User: How does this starting antibody Fv sit on its target, a putative two-component sensor histidine kinase from Streptomyces?

Target, possibly a single domain: MSASAPNVILRGGPTELADPHTRHVDDTESTLKLLIGNAYEHFEPTGQFVEHHGQHLRVFEWIRRTYVAE

Starting design: VH: EVQLVQSGAEVKKPGESLKISCKGSGYTNTFPRIGWVRQMPGKGLEWMGDIFLHDSDTTYSEKFKVQVTISADKSISTAYLQWSSLKASDTAMYYCARQLRPNSTPNEDDEEYWGQGTLVTVSS VL: DIVMTQTPLSLSVTPGQPASISCRSSQSVLDSNGDSLLHWYLQKPGQSPQLLIYKASNRASGVPDRFSGSGSGTDFTLKISRVEAEDVGVYYCSQTFEEPITFGQGTKVEIK

Folding the sequences together gives this model.
Amino acid sequence: MSASAPNVILRGGPTELADPHTRHVDDTESTLKLLIGNAYEHFEPTGQFVEHHGQHLRVFEWIRRTYVAE
Amino acid sequence: EVQLVQSGAEVKKPGESLKISCKGSGYTNTFPRIGWVRQMPGKGLEWMGDIFLHDSDTTYSEKFKVQVTISADKSISTAYLQWSSLKASDTAMYYCARQLRPNSTPNEDDEEYWGQGTLVTVSS
Amino acid sequence: DIVMTQTPLSLSVTPGQPASISCRSSQSVLDSNGDSLLHWYLQKPGQSPQLLIYKASNRASGVPDRFSGSGSGTDFTLKISRVEAEDVGVYYCSQTFEEPITFGQGTKVEIK
């Protein structure tokens, strides 16, 4: 399955999460929860957009971590 | 000026339902996350959960997850905290708060704000 | 859960003297931007909590410069360089790094 072009950029989070990442998400208006190891990293959309390689990316900011067994 | 205005004090009997509100105004950012905090008489602060008004993404402290319902109506910038059946142990002050995002860019509206509190008294 | 431990739990201070409150987290609250997601609040008698210091060391708007915060990772300190009568109340630290958001037990500050 080919990946769709990125439409969001993810910022922030714990130190083990590296540099900002671009992704495609189906709904740029909804909170994104990414499972990494045994934790969900929560990113919420902002009103901010940035230009990246000619693409208009919505900025998502990390808000906090939750654990799977919680 | 950002403000969070909570509904008025409530005196209830055990077993009654209750829904209290937290209405925000003065936001320049339309994407607030509103948390609820309980303070039992003479005690400290306990985070109950929060809600992202934009998409109604809701999180609960495990302690409160089955005790209350958190909801919102983003069209009027209002968050709600609701009990289906109050207990005397629910007697407390309840605050709502808009929390700063961890990675927010500094600006004049980049401050955390708390509502004035809603005192809920549950007694027979 | 990240446990926030405050010391002391009670503090009686002569006006004009300094005060210092410690907060330790059971785990690091440091994010990838180098910010410690540790915040200080004052709850004055009969009032809502108000934010004093966010991200360990940044004063909230309108907070006098006699309040300062320091520390990183797990060990944090709030200092009041010269305590005034209006500083009476309960001080809380709080972390917003992971759920549940947790508060310290509070430090009650009184004027002697």
């Amino acid at each position: 399955m080919s990946a769709s072009a990125p439409n969001v950029i993810l910022r922030g989070g714990p130190t083990e999460l590296a540099d900002p990442h671009t992704r495609h998400v189906d709904d740029t208006e909804s909170t994104l929860k990414l499972l990494i190891g045994n934790a969900y990293e929560h990113f919420e959309p902002t009103g901010q957009f940035v230009e990246h390689h000619g693409q208009h990316l919505r900025v998502f900011e990390w808000i906090r971590r939750t654990y799977v067994a919680e | 000026e950002v403000q969070l205005v909570q509904s008025g004090a409530e005196v209830k009997k055990p077993g009654e339902s209750l829904k209290i509100s937290c209405k925000g105004s003065g936001y320049t950012n339309t994407f607030p996350r509103i948390g609820w905090v309980r303070q039992m008489p003479g005690k400290g602060l306990e985070w109950m959960g929060d809600i992202f008004l934009h998409d109604s993404d809701t999180t609960y402290s495990e302690k409160f997850k089955v005790q209350v319902t958190i909801s919102a109506d983003k069209s009027i910038s209002t968050a709600y905290l609701q009990w289906s059946s109050l207990k005397a142990s629910d007697t407390a002050m309840y605050y709502c708060a808009r929390q700063l995002r961890p990675n927010s860019t500094p600006n004049e509206d980049d401050e955390e704000y708390w509502g004035q509190g809603t005192l809920v008294t549950v007694s027979s | 859960d990240i446990v926030m431990t405050q010391t002391p739990l009670s503090l009686s201070v002569t006006p004009g003297q300094p005060a210092s409150i410690s907060c330790r987290s059971s785990q690091s609250v440091l994010d990838s931007n180098g910010d410690s997601l540790l915040h200080w609040y004052l709850q004055k008698p009969g009032q809502s909590p108000q934010l004093l210091i966010y991200k360990a060391s940044n004063r909230a708007s309108g907070v006098p410069d006699r309040f300062s915060g320091s520390g990183s990772g797990t060990d944090f300190t709030l200092k009041i360089s010269r305590v005034e009568a209006e500083d009476v109340g309960v001080y809380y630290c709080s972390q917003t790094f992971e759920e549940p958001i947790t508060f310290g037990q509070g430090t009650k500050v009184e004027i002697k």

Expert: The structures and binding effects here all come from computation rather than experiment. HC and LC mark the binder's heavy and light chains, each numbered sequentially.

HC F31 and F52 cover target residues E44 to G47, while HC H54, D55 and D57 meet target E29 to K33. Salt bridges join HC R33 to target E44, HC D50 to target R64, and HC R101 to target E44 and E61. LC CDR3 pairs with the backbone of target R65, and both chains lean on target W62.

User: LC L30, in CDR1, grazes target T15. Is L30F expected to increase affinity?

Expert: No, little change is expected. The ring also just skims T15, so the extra bulk seems to find nothing to fill. The starting design remains the template, the best so far.

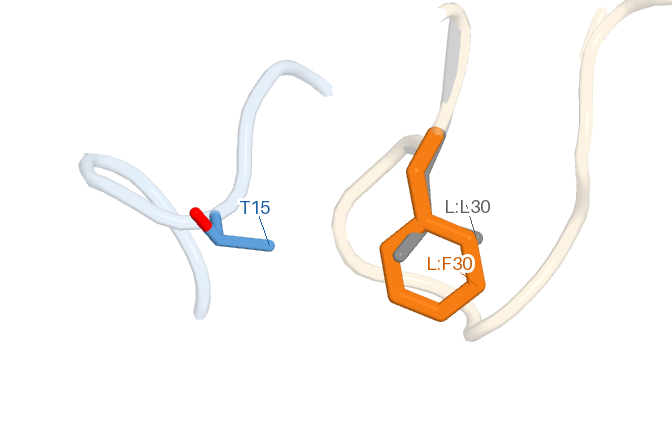
LC L30F beside target T15, with the old side chain gray, the new one orange and the target blue. Throughout, dashed lines are the polar contacts of just the one model drawn; some don't hold up in repeat predictions, and the text doesn't count them.

User: With histidine at that same marginal contact, is LC L30H tighter or looser than the template?

Expert: Neither; predicted affinity is about equal. Histidine makes no lasting contact, and LC F97 loses its hold on target P14 at no evident cost.

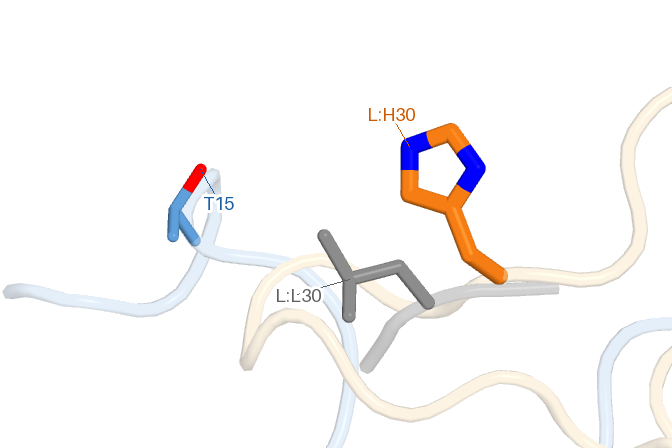
LC L30H beside target T15.

User: HC R33, in CDR1, pairs with target E44, rests on I63 and lies near the like-charged R64. Does R33I weaken binding?

Expert: Yes, the prediction is far weaker. The mutant cannot be placed reliably on the target, so its contacts are unknown. Losing the salt bridge plausibly outweighs any relief from repulsion.

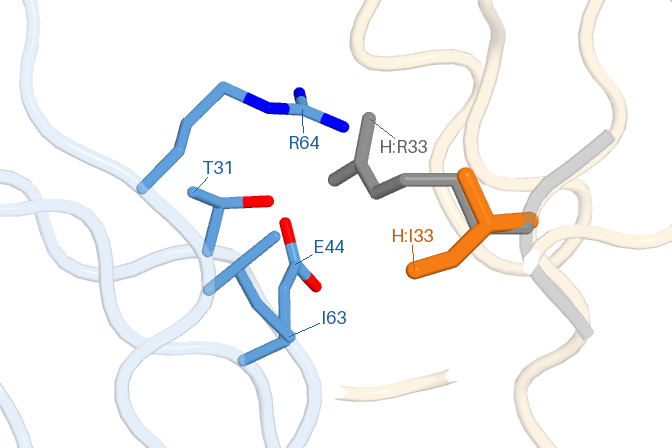
HC R33I with target T31, E44, I63 and R64.

User: Would HC R33D, reversing the charge between target E44 and R64, make the binder better?

Expert: Probably not; it is modelled as far worse, again without a dependable pose. Aspartate might complement R64, but it is short and would likely repel E44.

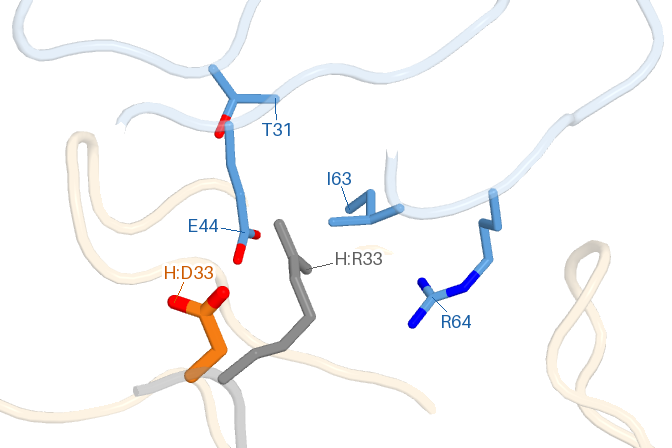
HC R33D laid onto the template's pose, with target T31, E44, I63 and R64.

User: LC S32, in CDR1, hydrogen-bonds to the backbone of target G13 through both its backbone and side chain. Is S32T neutral?

Expert: Yes, it is predicted to be neutral. Threonine keeps those bonds and adds packing against target G13, P14 and T15, apparently too superficial to matter.

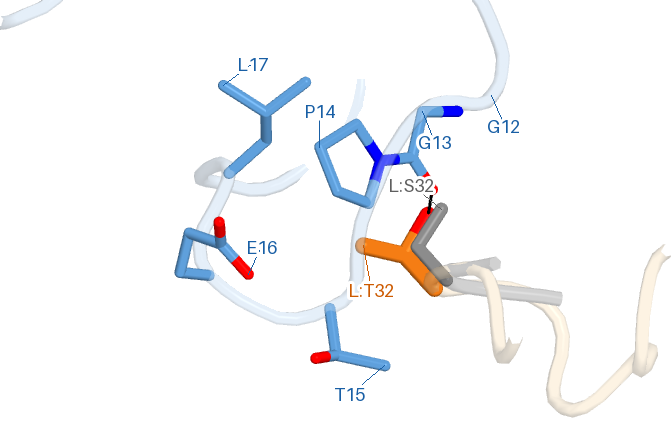
LC S32T along target G12 to L17.

User: Next door, LC N33 brushes target G12. Is N33Y expected to raise affinity?

Expert: No, it is expected to stay about level. Tyrosine lies against G12 and hydrogen-bonds to its backbone. Meanwhile, target E61 trades its salt bridge with HC R101 for a hydrogen bond with HC N103, so gains and losses may cancel.

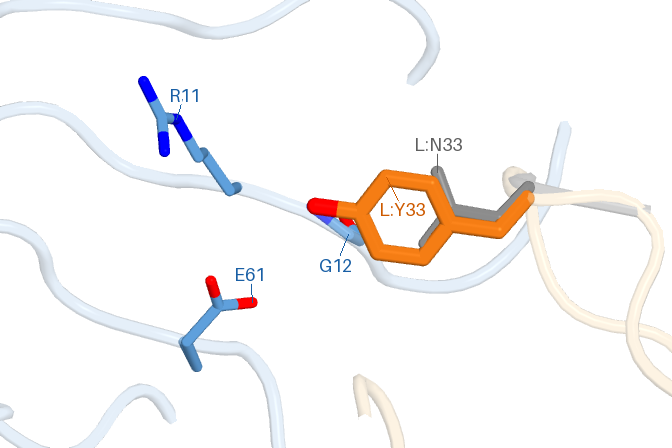
LC N33Y with target R11, G12 and E61.

User: LC D31, in the same loop, only just reaches target G13 and T15. Is the D31L mutant tighter or looser?

Expert: Much tighter, by prediction, and it becomes the template. Leucine settles against target G13, P14 and W62, although LC E98 loses a hydrogen bond to target Y67. The proline and tryptophan rings offer a nonpolar surface, which probably suits leucine better than a carboxylate that prefers water.

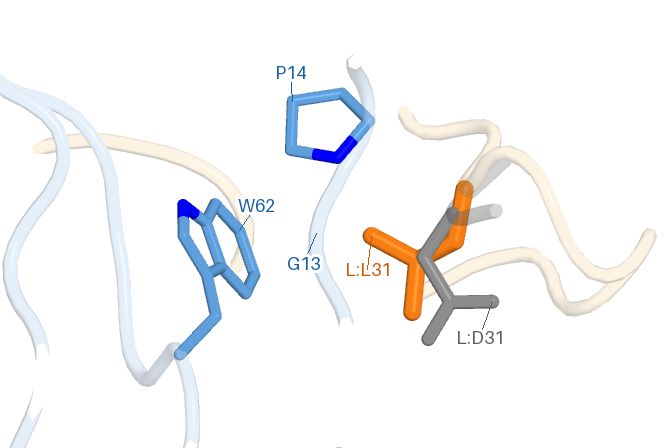
LC D31L with target G13, P14 and W62.

User: HC R33K keeps a positive charge where arginine meets target E44 and I63. Does it weaken binding?

Expert: Yes, computed binding is far weaker, and no trustworthy pose emerges. With isoleucine and aspartate also faring badly, the site seems to need arginine's reach and flat, hydrogen-bonding guanidinium group as well as its charge.

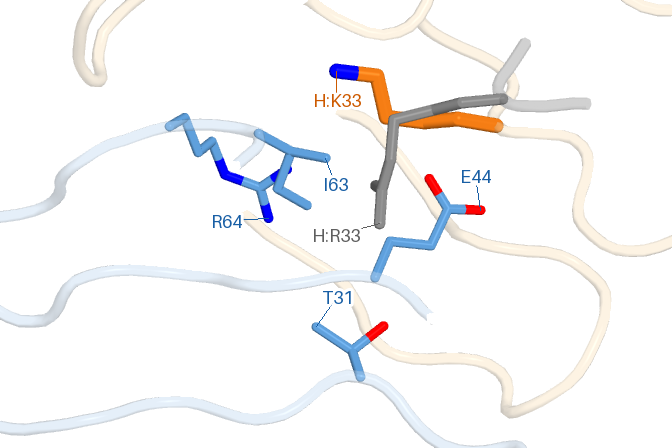
HC R33K with target T31, E44, I63 and R64.

User: HC D57, in CDR2, rests on target T31 and forms a salt bridge with K33. Would D57I improve the binder?

Expert: Probably not; the prediction is worse. Isoleucine gives up the bridge and scarcely reaches T31, while HC R33 slips off target I63. A new hydrogen bond from HC Q99 to target R64 apparently cannot compensate.

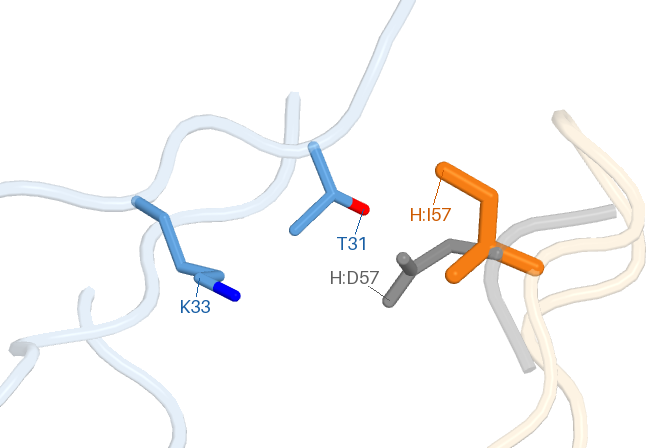
HC D57I with target T31 and K33.

User: HC P32, in CDR1, has no consistent contact with the target. Is P32Y neutral?

Expert: No, it is predicted to be beneficial, and it joins LC D31L in the template. Tyrosine has no consistent contact either, so the contacts do not explain the gain. It may alter how the loop presents HC F31 and R33.

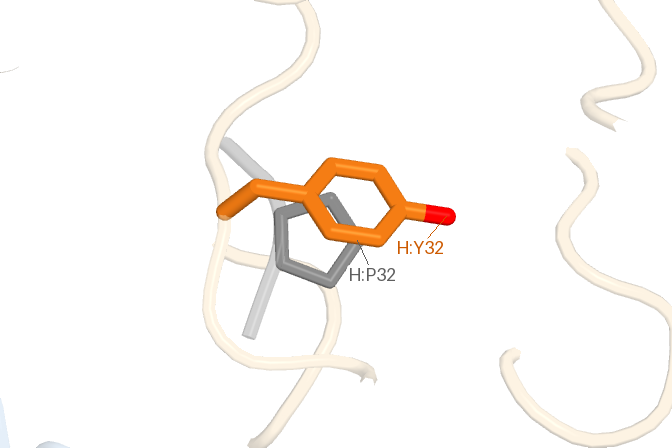
HC P32Y, with no target residue near enough to draw.

User: In this template LC L30 grazes target P14. Should L30V increase affinity?

Expert: No, essentially no change is expected. Valine grazes P14 too. Together with phenylalanine and histidine, it suggests a tolerant position on the rim of the interface.

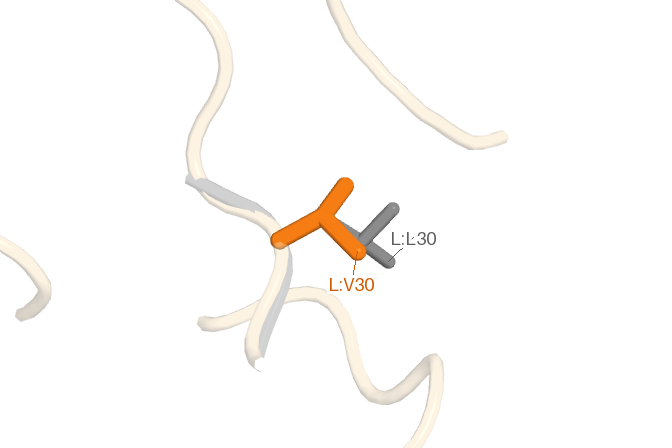
LC L30V, with no target residue near enough to draw.

User: HC F31 lies across target P45, T46 and G47. Is F31I tighter or looser than the template?

Expert: Looser, as modelled. Isoleucine retains only the T46 contact. A broad ring probably covers this stretch of small residues better than a shorter, branched side chain.

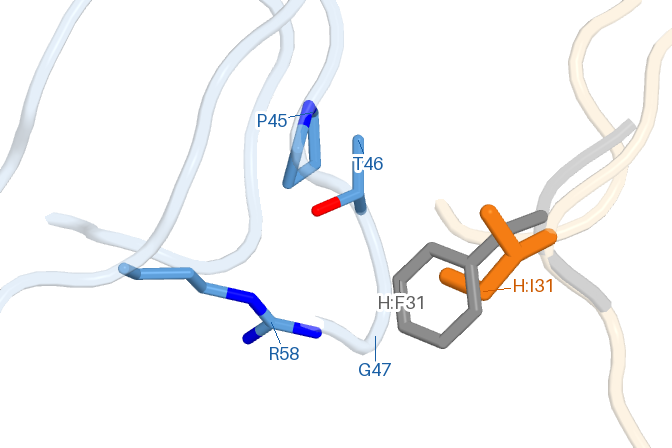
HC F31I with target P45, T46, G47 and R58.

User: LC E99, in CDR3, touches target R64 and T66, forms a salt bridge with R64 in this template, and bonds backbone to backbone with target R65. Does E99A weaken binding?

Expert: No, predicted binding is stronger, and the swap enters the template. Alanine keeps only the backbone bond, so the contacts alone do not account for this. Perhaps confining glutamate costs more than its bridge returns, since HC D50 already pairs with target R64.

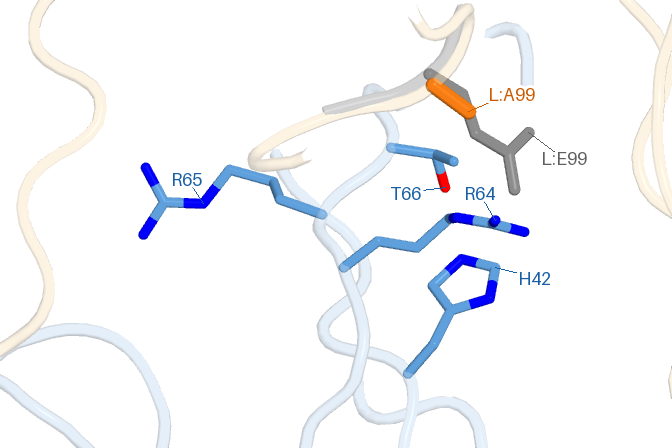
LC E99A with target H42, R64, R65 and T66.

User: LC S32 still bonds to target G13 and now also touches T15. Would S32R make the binder better?

Expert: Probably not; computed binding looks unchanged. Arginine keeps the backbone bond to G13 and the T15 contact, while its side chain bonds to the backbone of target T15 and L17. The backbone bond shared by serine, threonine and arginine may be what counts.

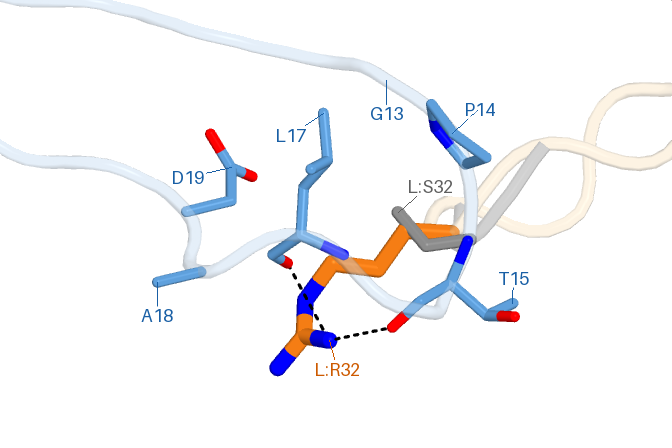
LC S32R with target G13, P14, T15, L17, A18 and D19.

User: HC F52, in CDR2, sits against target E44 and P45. Is F52W a neutral swap?

Expert: No, it is predicted to be detrimental. Tryptophan keeps both contacts and hydrogen-bonds to E44, which also regains a salt bridge with HC R101. However, HC F31 loses touch with target G47, suggesting that the larger ring disturbs neighbouring packing.

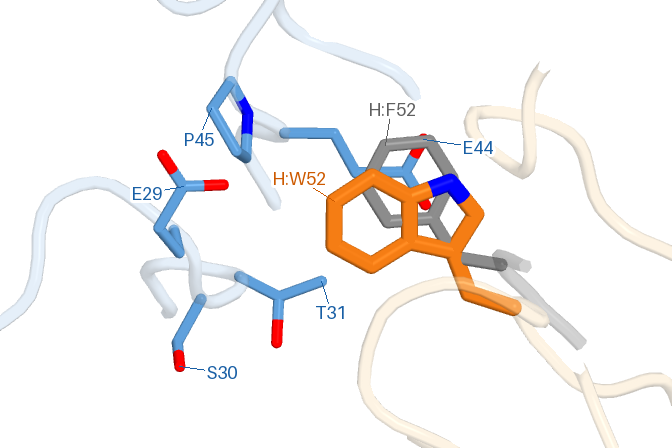
HC F52W with target E29, S30, T31, E44 and P45.

User: Which design ranks highest, and what does this target want from a binder?

Expert: The top design carries LC D31L, HC P32Y and LC E99A. It is predicted to bind far better than the start, with a confidently modelled interface.

Final design: VH: EVQLVQSGAEVKKPGESLKISCKGSGYTNTFYRIGWVRQMPGKGLEWMGDIFLHDSDTTYSEKFKVQVTISADKSISTAYLQWSSLKASDTAMYYCARQLRPNSTPNEDDEEYWGQGTLVTVSS VL: DIVMTQTPLSLSVTPGQPASISCRSSQSVLLSNGDSLLHWYLQKPGQSPQLLIYKASNRASGVPDRFSGSGSGTDFTLKISRVEAEDVGVYYCSQTFEAPITFGQGTKVEIK

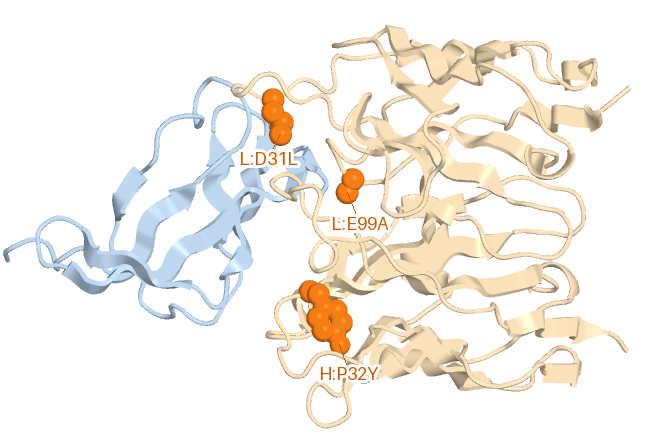
The final complex, with the target pale blue, the binder pale orange and the side chains changed from the start as orange spheres.

The predictions favor arginine at HC 33 facing target E44, aspartate at HC 57 facing target K33, and phenylalanines at HC 31 and 52 around target P45. They prefer nonpolar leucine at LC 31 against target G13 and W62, small alanine at LC 99 with its backbone bond to target R65, and tyrosine at HC 32, seemingly for indirect reasons. LC 30, 32 and 33 tolerate the swaps tried without benefiting.

They argue against replacing HC R33, even with lysine, and against isoleucine at HC 31 or 57, a larger ring at HC 52, aspartate at LC 31 and glutamate at LC 99.